The binder covered a face of the DUF5776 domain-containing protein from Intestinibacter bartlettii made of several strands, the loops beside them and a short helical turn. Hydrophobic side chains lay across its middle, with lysines around the rim. The binder was an antibody Fv, and each of its chains is numbered sequentially here.

Target sequence: MDMARCMNKRAFANFIMRKIIHNVKFHSSPDFGKTSVIGIAKAGKIFTIVDFVKRDGTDMYRLKSGVYITASKRYVVDFWA

Starting design: VH: QVQLVQSGAEVKKPGSSVKVSCKASGGSLNGSFLSWVRQAPGQGLEWMGWILPGDGDTNYAQKFQGRVIITADESSNTAYMELNSLKSEDTAVYYCAKEIYRSKKTGRGYLTTQTEIWGQGTMVTVSS VL: DIVLTQTPLSLPVSLGDQASISCRSSQSLVDDDGFTFLHWYLQKPGQSPKLLIYKVSNRASGVPDRFSGSGSGTDFTLKISRVEAEDLGVYFCSQSKDNDNITFGAGTKLELK

The predicted pose of the binder on its target:
């Protein structure tokens, strides 16, 4: 089943949230390189995910703001309110 | 090019509140941090906080925690800074500033460069 | 708070001189991943600040190559290889380590002798 298809409608899109459990970087592009780092997303923060970007290695989430964070489950976990 | 235009100067009495607007044109307010920084007459720069528009995530300087509220309205492409319980020490020029990133795909990766755009400043005078 | 101490507070120069401005941080500005969040701004009289250098040594778009930044840990330097009239004003260093409690140095006024 395609989870993105089930969740990209208006009501389902609001269910995709993730909680930061260890500090991660905010990135300006879907790239883990040094120049894309724009700041730190602190542990405890919760964000709505609007896209998933596949990478060689760890994948990335795009946030509503258009910035990116790691999709690694070591740092970011599912969150349901 | 992105430009930030702020609301006009204000004169306020102690104990009141002020809300300064910062409208982006030539580009989206989203994609990066938007910060508020103030400068008292003849003084240096003092960071107040930032917002990540679209997400609504904010971070405030400890000095202003509890008195400052930073918001953004995506539909009007405008950010706001509200400062409550004004004192004479709050007399300053208030600036909004937005980080701008340019990312270019280079083969399999990206090269990102940065600049910043600042609003023209808003003078807020607090006097009885 | 991380305190940034700039020296000198006033730097008189002649046009064409090399200028050097120091910024010292009360704590290391290097994060756990090795990133250093030290930046330089110029504010000309009557204008908003303008970003010159970000993350120690990267020139912002449109900034001439006569500006260079260097340093590590707690000690940072901005150099101007040949001062021009348009370079006069107040220079601030700033740190944004950990994305919170961003602070600025007190400023260095670059002015003609």
């Amino acid at each position: 089943m395609d989870m993105a298809r089930c969740m990209n409608k208006r009501a389902f899109a609001n269910f995709i949230m993730r909680k930061i459990i260890h500090n991660v970087k905010f990135h300006s592009s879907p790239d883990f390189g040094k120049t894309s780092v724009i700041g730190i997303a602190k542990a405890g923060k919760i964000f709505t995910i609007v896209d998933f970007v596949k990478r060689d290695g760890t994948d990335m989430y795009r946030l509503k703001s258009g910035v990116y964070i790691t999709a690694s489950k070591r740092y970011v976990v599912d969150f349901w309110a | 090019q992105v430009q930030l235009v702020q609301s006009g100067a204000e004169v306020k009495k102690p104990g009141s509140s002020v809300k300064v607007s910062c409208k982006a044109s030539g580009g989206s307010l989203n994609g990066s941090f938007l910060s508020w920084v103030r400068q008292a007459p003849g003084q240096g720069l003092e960071w107040m906080g930032w917002i990540l528009p679209g997400d609504g995530d904010t971070n405030y300087a400890q000095k202003f925690q509890g008195r400052v509220i930073i918001t953004a309205d995506e539909s009007s492409n405008t950010a706001y800074m509200e400062l409550n319980s004004l004192k004479s020490e709050d007399t300053a020029v208030y600036y909004c500033a937005k980080e701008i990133y340019r990312s270019k795909k280079t083969g399999r990766g990206y090269l990102t460069t940065q600049t910043e755009i600042w609003g023209q400043g808003t003078m807020v005078t607090v006097s009885s | 708070d991380i305190v940034l101490t700039q020296t000198p507070l006033s730097l008189p120069v002649s046009l064409g001189d090399q200028a050097s401005i120091s910024c010292r941080s009360s704590q290391s500005l290097v994060d756990d991943d090795g990133f250093t969040f030290l930046h330089w701004y110029l504010q000309k009289p009557g204008q908003s600040p303008k970003l010159l250098i970000y993350k120690v040594s990267n020139r912002a778009s449109g900034v001439p190559d006569r500006f260079s930044g260097s340093g590590s840990g707690t000690d940072f330097t901005l150099k101007i290889s040949r001062v021009e009239a348009e370079d006069l004003g107040v220079y601030f260093c700033s740190q944004s380590k950990d994305n919170d409690n961003i602070t600025f140095g007190a400023g260095t006024k670059l002015e003609l002798k």

Binder residues are always marked heavy or light; unmarked residues belong to the target. At the start, heavy Phe33, Leu52 and Tyr101 lay over the patch around the target's Phe26, Ile38 and Val67, while aspartates from both chains paired with its Lys25, Lys42 and Lys45. All structures and outcomes below were computed from predicted interfaces, and none was measured.

## Step 1: heavy 30 and 33

Should heavy Asn30 to Trp and heavy Phe33 to Met be adopted, the prediction was that the target would be held about equally tightly. The tryptophan rested against Lys64 and Ser65, which the asparagine had only grazed. The methionine kept the ring's contact with Phe26 and Ile38 but not Gly39. Gain and loss may have cancelled, and the starting design remained the running best.

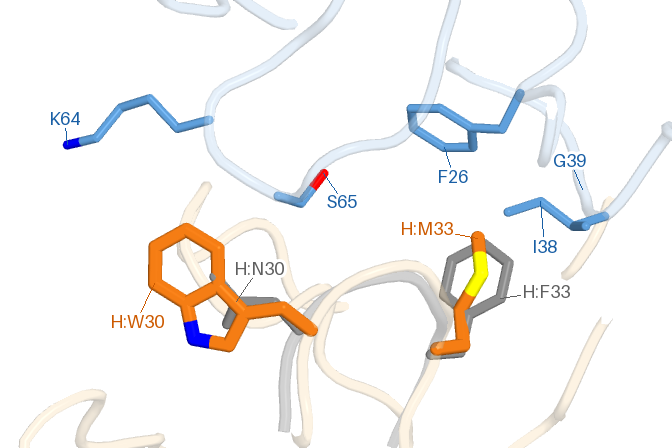
Heavy Phe33 to Met and heavy Asn30 to Trp near Phe26, Ile38, Gly39, Lys64 and Ser65, with old side chains gray, new ones orange and target residues blue. Here and below, any dashes link polar atoms that lie close in one sampled model; the text follows the consensus of the predictions, so the two can differ.

## Step 2: heavy 52 and light 98

In terms of predicted binding, heavy Leu52 to Arg with light Asp98 to Ala was a large step backward. The complex could not be placed reliably. The leucine had nestled against Phe26, Ser65 and Val67, a largely nonpolar site that plausibly resists a long, charged side chain. Light Asp98 had bonded to Lys42 through its backbone, which alanine could in principle also do.

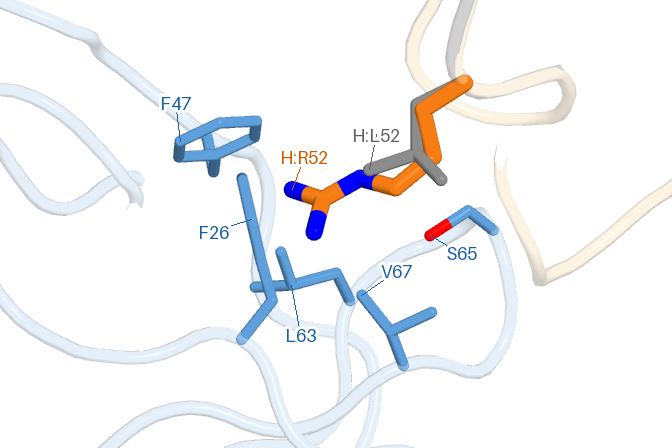
Heavy Leu52 to Arg, laid onto the earlier pose, near Phe26, Phe47, Leu63, Ser65 and Val67.

## Step 3: heavy 56 and light 99

It seemed that heavy Gly56 to Asp with light Asn99 to Gly left predicted affinity higher, and the pair became the running best. The contacts did not explain why. Heavy 56 had no lasting partner before or after. Light 99 gave up its packing against Gly39 and Ile40 and its hydrogen bond to the Ile40 backbone, keeping only a faint touch.

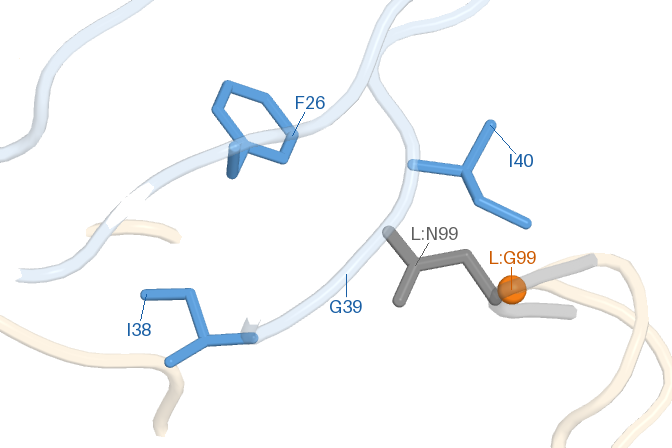
Light Asn99 to Gly near Phe26, Ile38, Gly39 and Ile40.

## Step 4: heavy 32 and 59

Summed up briefly, heavy Ser32 to Asp with heavy Asn59 to Asp was predicted to be much worse. Heavy Asp59 formed a salt bridge with Lys45, but heavy 32 lost its slight contact with Val67. Elsewhere, heavy Asp55 came away from Lys64, and heavy Thr112 lost a backbone hydrogen bond to Thr35. Crowding more negative charge around already acidic loops may have unsettled them.

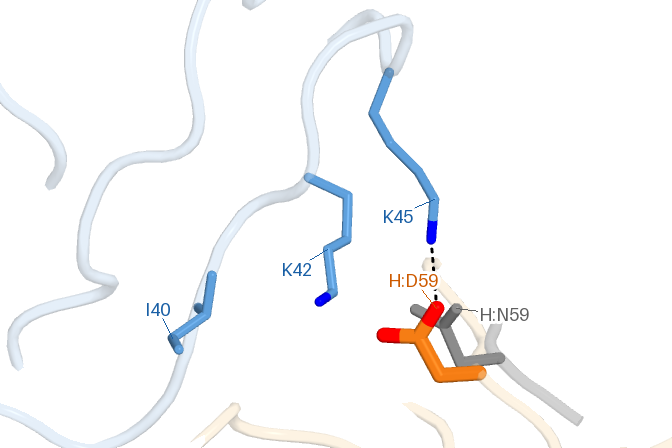
Heavy Asn59 to Asp near Ile40, Lys42 and Lys45.

## Step 5: light 30 and 98

Light Val30 to Leu with light Asp98 to Tyr strengthened modelled binding, and both were carried forward. Light 30 stayed clear of the target, and light 98 kept the same backbone hydrogen bond to Lys42. The new contact appeared elsewhere, between light Phe37 and Lys25, so the benefit may have come from a small adjustment of the light-chain loops.

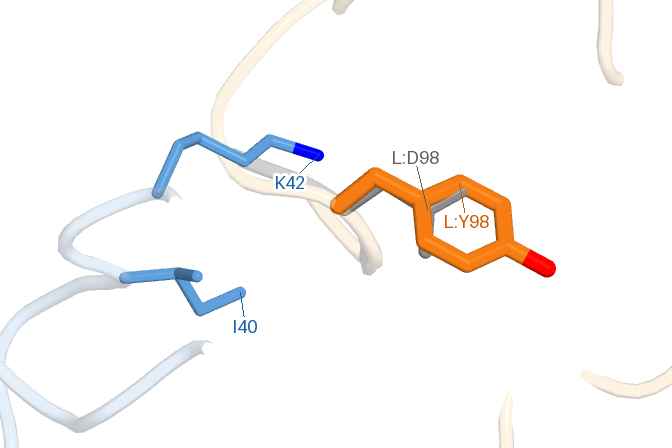
Light Asp98 to Tyr near Ile40 and Lys42.

## Step 6: heavy 54 and 101

The binder bearing heavy Gly54 to Ala and heavy Tyr101 to Gly was predicted to engage the target far less tightly than the running best. The alanine sat closer against Lys64 and Ser65, but removing the tyrosine ended its packing with Ser28 and Ile38. Heavy Tyr110 and Thr112 also lost hydrogen bonds to Asp31, Ser28 and Thr35, suggesting that the ring had braced heavy CDR3.

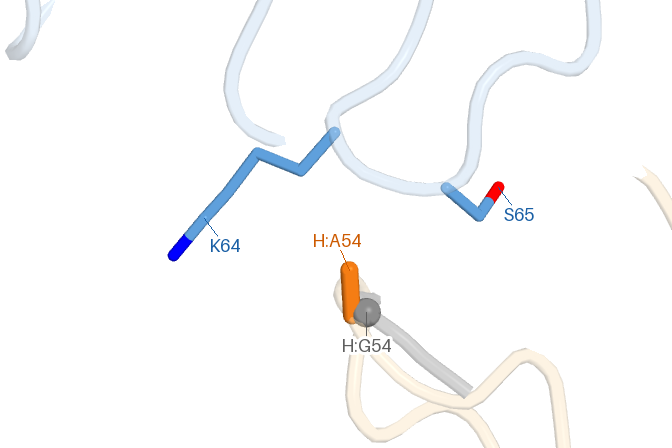
Heavy Gly54 to Ala beside Lys64 and Ser65.

## Step 7: heavy 54 and light 35

With heavy Gly54 to Gln and light Phe35 to Trp adopted, the target was expected to be held much more weakly. The glutamine leaned on Lys64, and the tryptophan met Lys25, Lys34 and Val37 just as phenylalanine had. Heavy Tyr110 lost its backbone bond to Asp31, which seemed too little to explain the drop. The heavy CDR2 turn may need glycine's backbone freedom, though that mutation was never isolated.

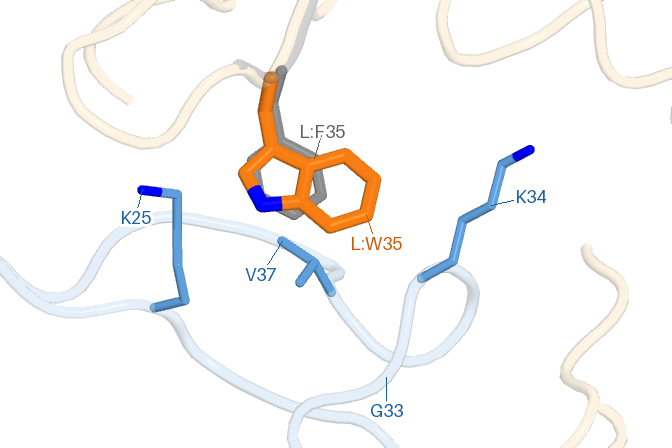
Light Phe35 to Trp near Lys25, Gly33, Lys34 and Val37.

## Step 8: heavy 52 and 103, light 31

For computed binding, heavy Leu52 to Gly, heavy Ser103 to Arg and light Asp31 to Glu together were a major setback. No trustworthy arrangement of the complex emerged. Glycine removed the side chain covering Phe26 and Val67, arginine added bulk where serine had skimmed Ser28 and Ser29, and glutamate lengthened an acid that had paired with Lys25. Any of these could have contributed.

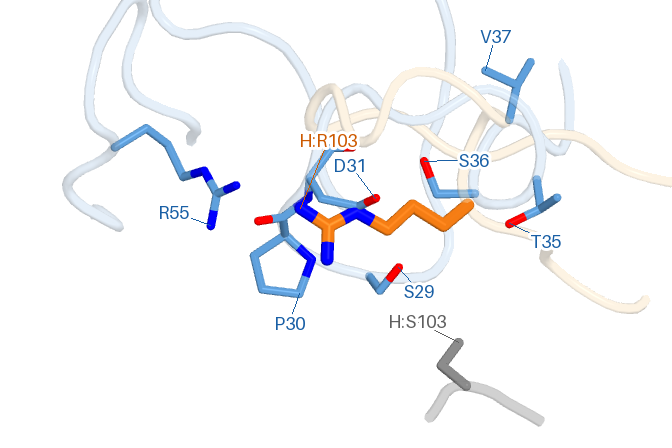
Heavy Ser103 to Arg, laid onto the earlier pose, near Ser29, Pro30, Asp31, Thr35 and Arg55.

## Step 9: heavy 101 and 109

Heavy Tyr101 to Arg with heavy Gly109 to Leu appeared to leave predicted affinity lower. The arginine still reached Ile38 and hydrogen-bonded to the Thr35 backbone, but it left Ser28. Heavy 109 lost its faint contact with Asp31, and neighbouring heavy Tyr110 lost its backbone bond there. A long side chain seemed only a partial substitute for the ring, though the glycine may also have mattered.

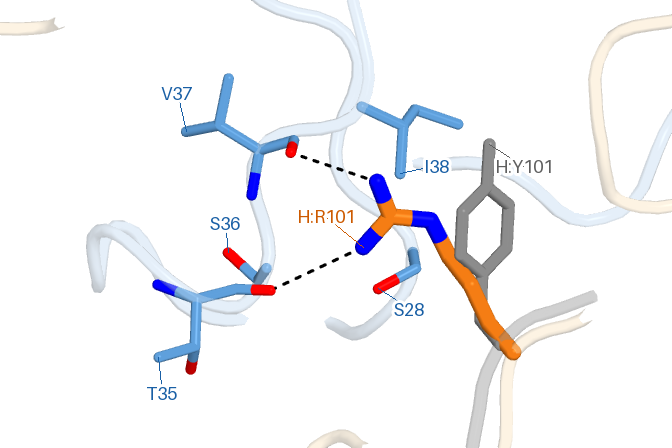
Heavy Tyr101 to Arg near Ser28, Thr35, Ser36, Val37 and Ile38.

## Step 10: heavy 58, light 96 and 100

In a word, the prediction for heavy Thr58 to Leu, light Ser96 to Gly and light Asp100 to Ile was worse. Heavy 58 kept its backbone bond to Lys45, and light 96 still only brushed Ile40. Isoleucine at light 100, however, could not maintain the salt bridge with Lys42. That was the likeliest cost, and new packing between light Phe37 and Gly39 did not make up for it.

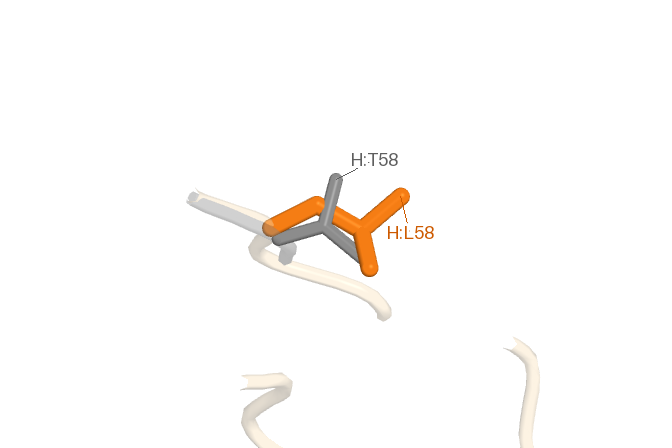
Heavy Thr58 to Leu, with no target residue close enough to be drawn.

## Step 11: heavy 32 and 99, light 35

Heavy Ser32 to Gly, heavy Glu99 to Asn and light Phe35 to Asp strengthened predicted binding, giving a new running best. Light 35 traded packing against Lys25, Lys34 and Val37 for salt bridges with those lysines, and light Gly34 gained a backbone bond to Lys34. Neither new heavy residue held a steady contact, although heavy Glu99 had grazed Ile38. An acid suited this basic edge, but the gain belonged to the mutations as a set.

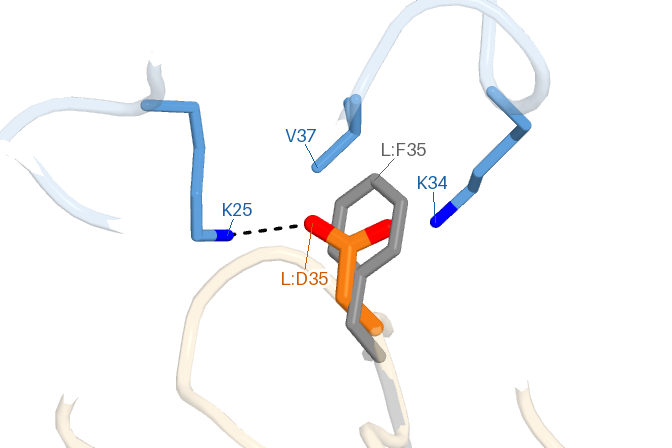
Light Phe35 to Asp near Lys25, Lys34 and Val37.

## Step 12: heavy 57 and 101, light 55

The binder bearing heavy Asp57 to Glu, heavy Tyr101 to Val and light Lys55 to Asp engaged the target far less tightly in the model than the running best did. The glutamate preserved the contacts with Lys45 and Phe47. The valine touched Ser28 but fell short of Ile38, and light Asp55 could not donate the lysine's hydrogen bonds to the backbone of Lys34 and Val37. Heavy CDR3 also lost contacts with Asp31, Thr35 and Arg55, probably following from these latter mutations.

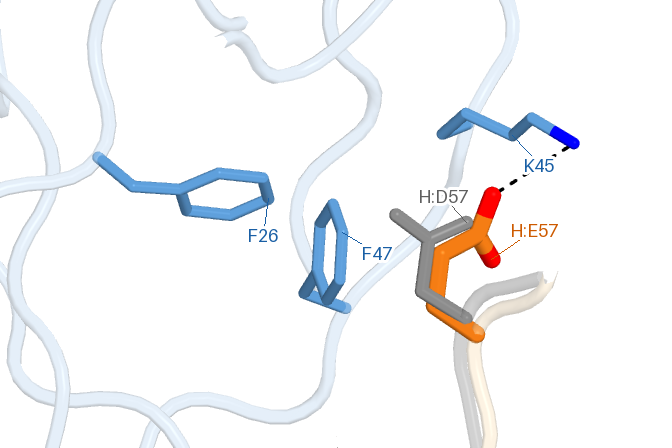
Heavy Asp57 to Glu near Phe26, Lys45 and Phe47.

## Step 13: heavy 101, 109 and 112

Were heavy Tyr101 to Phe, heavy Gly109 to Asn and heavy Thr112 to Trp adopted, the modelled hold on the target would be far weaker. The phenylalanine retained Ser28 and Ile38, while heavy 109 drifted from Asp31. The tryptophan abandoned threonine's bonds to Ser28 and Thr35 and met Ser29 and Asp31 instead. Heavy Tyr110 lost its packing with Ser29 and Pro30, as though the bulky newcomer had displaced it.

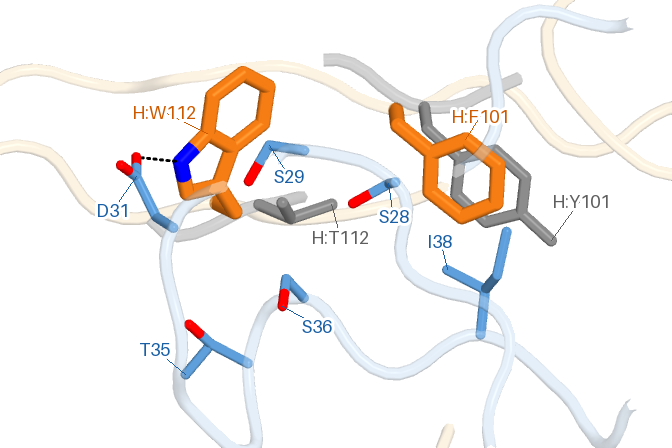
Heavy Thr112 to Trp and heavy Tyr101 to Phe near Ser28, Ser29, Asp31, Thr35 and Ile38.

## Step 14: heavy 30 and light 35

In terms of expected binding, heavy Asn30 to Ser with light Asp35 to Tyr was neither a clear gain nor a clear loss, and the running best stood. Heavy 30 remained marginal, near Ser65. The tyrosine replaced the salt bridges with packing against Lys25, Lys34 and Val37, and light Gly34 lost its bond to Lys34. This edge apparently accepted either an acid at the lysine tips or a ring along their stems.

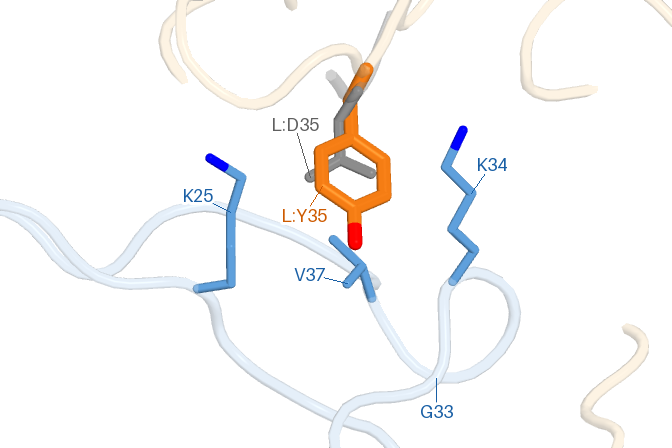
Light Asp35 to Tyr near Lys25, Gly33, Lys34 and Val37.

## Step 15: heavy 52 and 112, light 37

It looked as though heavy Leu52 to Asn, heavy Thr112 to Tyr and light Phe37 to Leu left computed affinity far lower. The binder's position became too uncertain to read contacts. The mutations had put a polar group at the Phe26 patch, enlarged a small residue fitted against Ser28 and Thr35, and removed a ring spanning Lys25, Val37, Gly39 and Ile40. Their effects could not be separated.

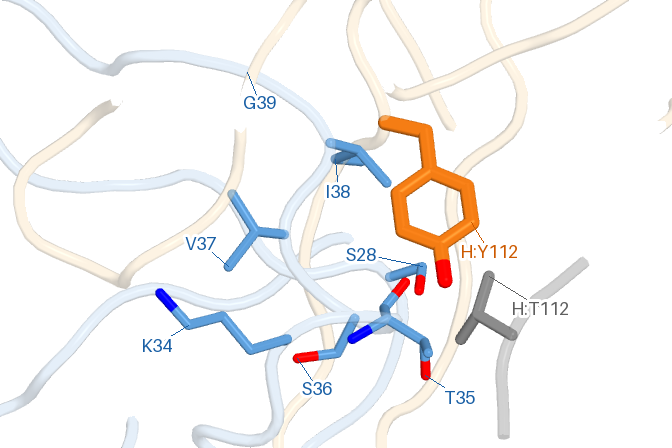
Heavy Thr112 to Tyr, laid onto the earlier pose, near Ser28, Lys34, Thr35, Ser36 and Ile38.

## Step 16: heavy 52 and light 35

The short verdict on heavy Leu52 to Gln with light Asp35 to Gly was much worse predicted binding. The glutamine kept Phe26 but lost Ser65 and Val67, and the glycine offered nothing to Lys25 or Lys34. Heavy CDR3 again lost contacts with Asp31, Thr35 and Arg55. Weakening separate anchors together may have loosened the whole interface.

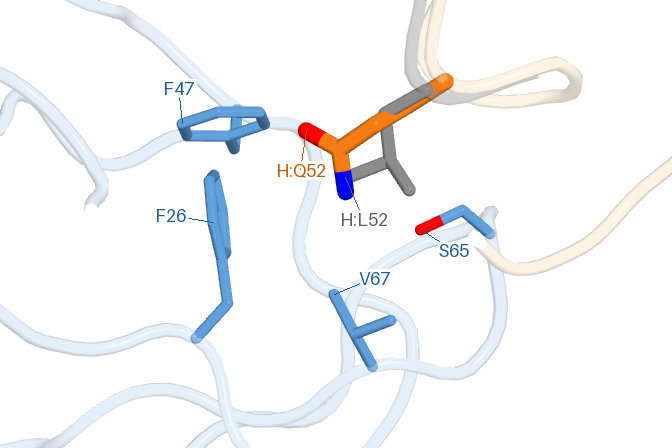
Heavy Leu52 to Gln near Phe26, Phe47, Ser65 and Val67.

## Step 17: heavy 53 and 57

Heavy Pro53 to Thr with heavy Asp57 to Ala weakened computed binding. Heavy 53 still just reached Ser65. The alanine stayed against Phe47 but lost both packing and charge pairing with Lys45, the most direct explanation. Heavy Arg108 and Tyr110 also lost their backbone bonds to Arg55 and Asp31.

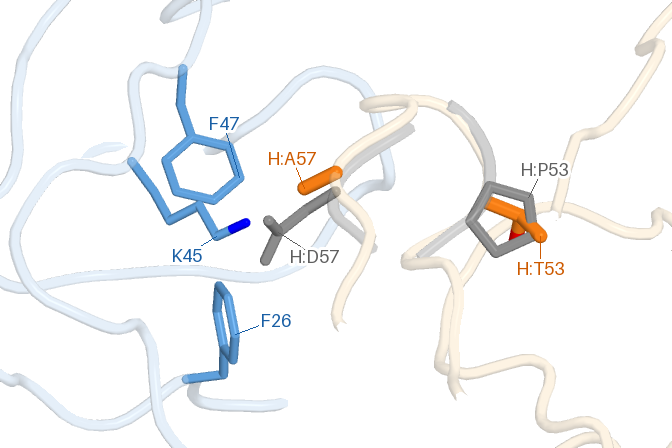
Heavy Asp57 to Ala and heavy Pro53 to Thr near Phe26, Lys45 and Phe47.

## The resulting design and what the target favored

The overall best was the design from step 11, predicted to bind far better than the start, with a confidently modelled interface. It carried heavy Ser32 to Gly, Gly56 to Asp and Glu99 to Asn, along with light Val30 to Leu, Phe35 to Asp, Asp98 to Tyr and Asn99 to Gly.

Final design: VH: QVQLVQSGAEVKKPGSSVKVSCKASGGSLNGGFLSWVRQAPGQGLEWMGWILPGDDDTNYAQKFQGRVIITADESSNTAYMELNSLKSEDTAVYYCAKNIYRSKKTGRGYLTTQTEIWGQGTMVTVSS VL: DIVLTQTPLSLPVSLGDQASISCRSSQSLLDDDGDTFLHWYLQKPGQSPKLLIYKVSNRASGVPDRFSGSGSGTDFTLKISRVEAEDLGVYFCSQSKYGDNITFGAGTKLELK

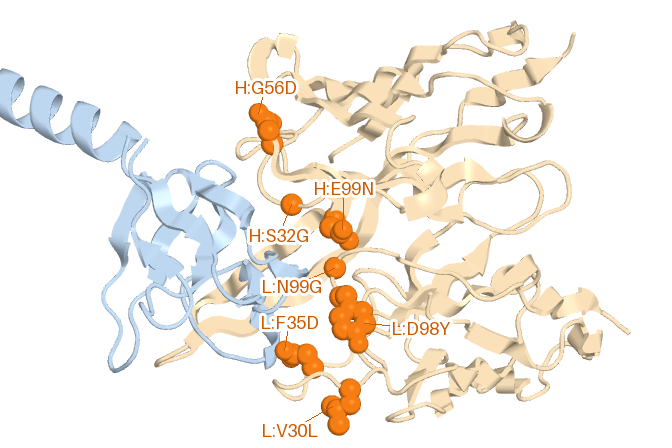
The whole final complex, with the target pale blue, the binder pale orange and side chains that differ from the start shown as orange spheres.

Every step combined mutations, so preferences at single positions are inferences. In the centre, the predictions favored nonpolar cover: heavy Leu52 over Phe26 and Val67, heavy Tyr101 against Ser28 and Ile38, and the rings of heavy Phe33 and light Phe37 along the strand from Val37 to Ile40. Every variant that replaced heavy Leu52 or Tyr101 fared worse.

At the rim, they favored acids facing lysines: light Asp31 and Asp33 for Lys25, light Asp100 for Lys42, and heavy Asp57 for Lys45. Light 35 could take aspartate or tyrosine. Hydrogen bonds completed the interface, from heavy Asp55 to Lys64 and Ser65, from light Lys55 to the backbone of Lys34 and Val37, and from heavy Tyr110 and Thr112 to the stretch from Ser28 to Thr35.

The predictions argued against polar or very small residues at heavy 52, large rings at heavy 112, replacing heavy Gly54 or Gly109, and stripping acids from the lysines. An extra salt bridge did not guarantee a gain, and variants that loosened heavy CDR3 were consistently predicted to bind less well.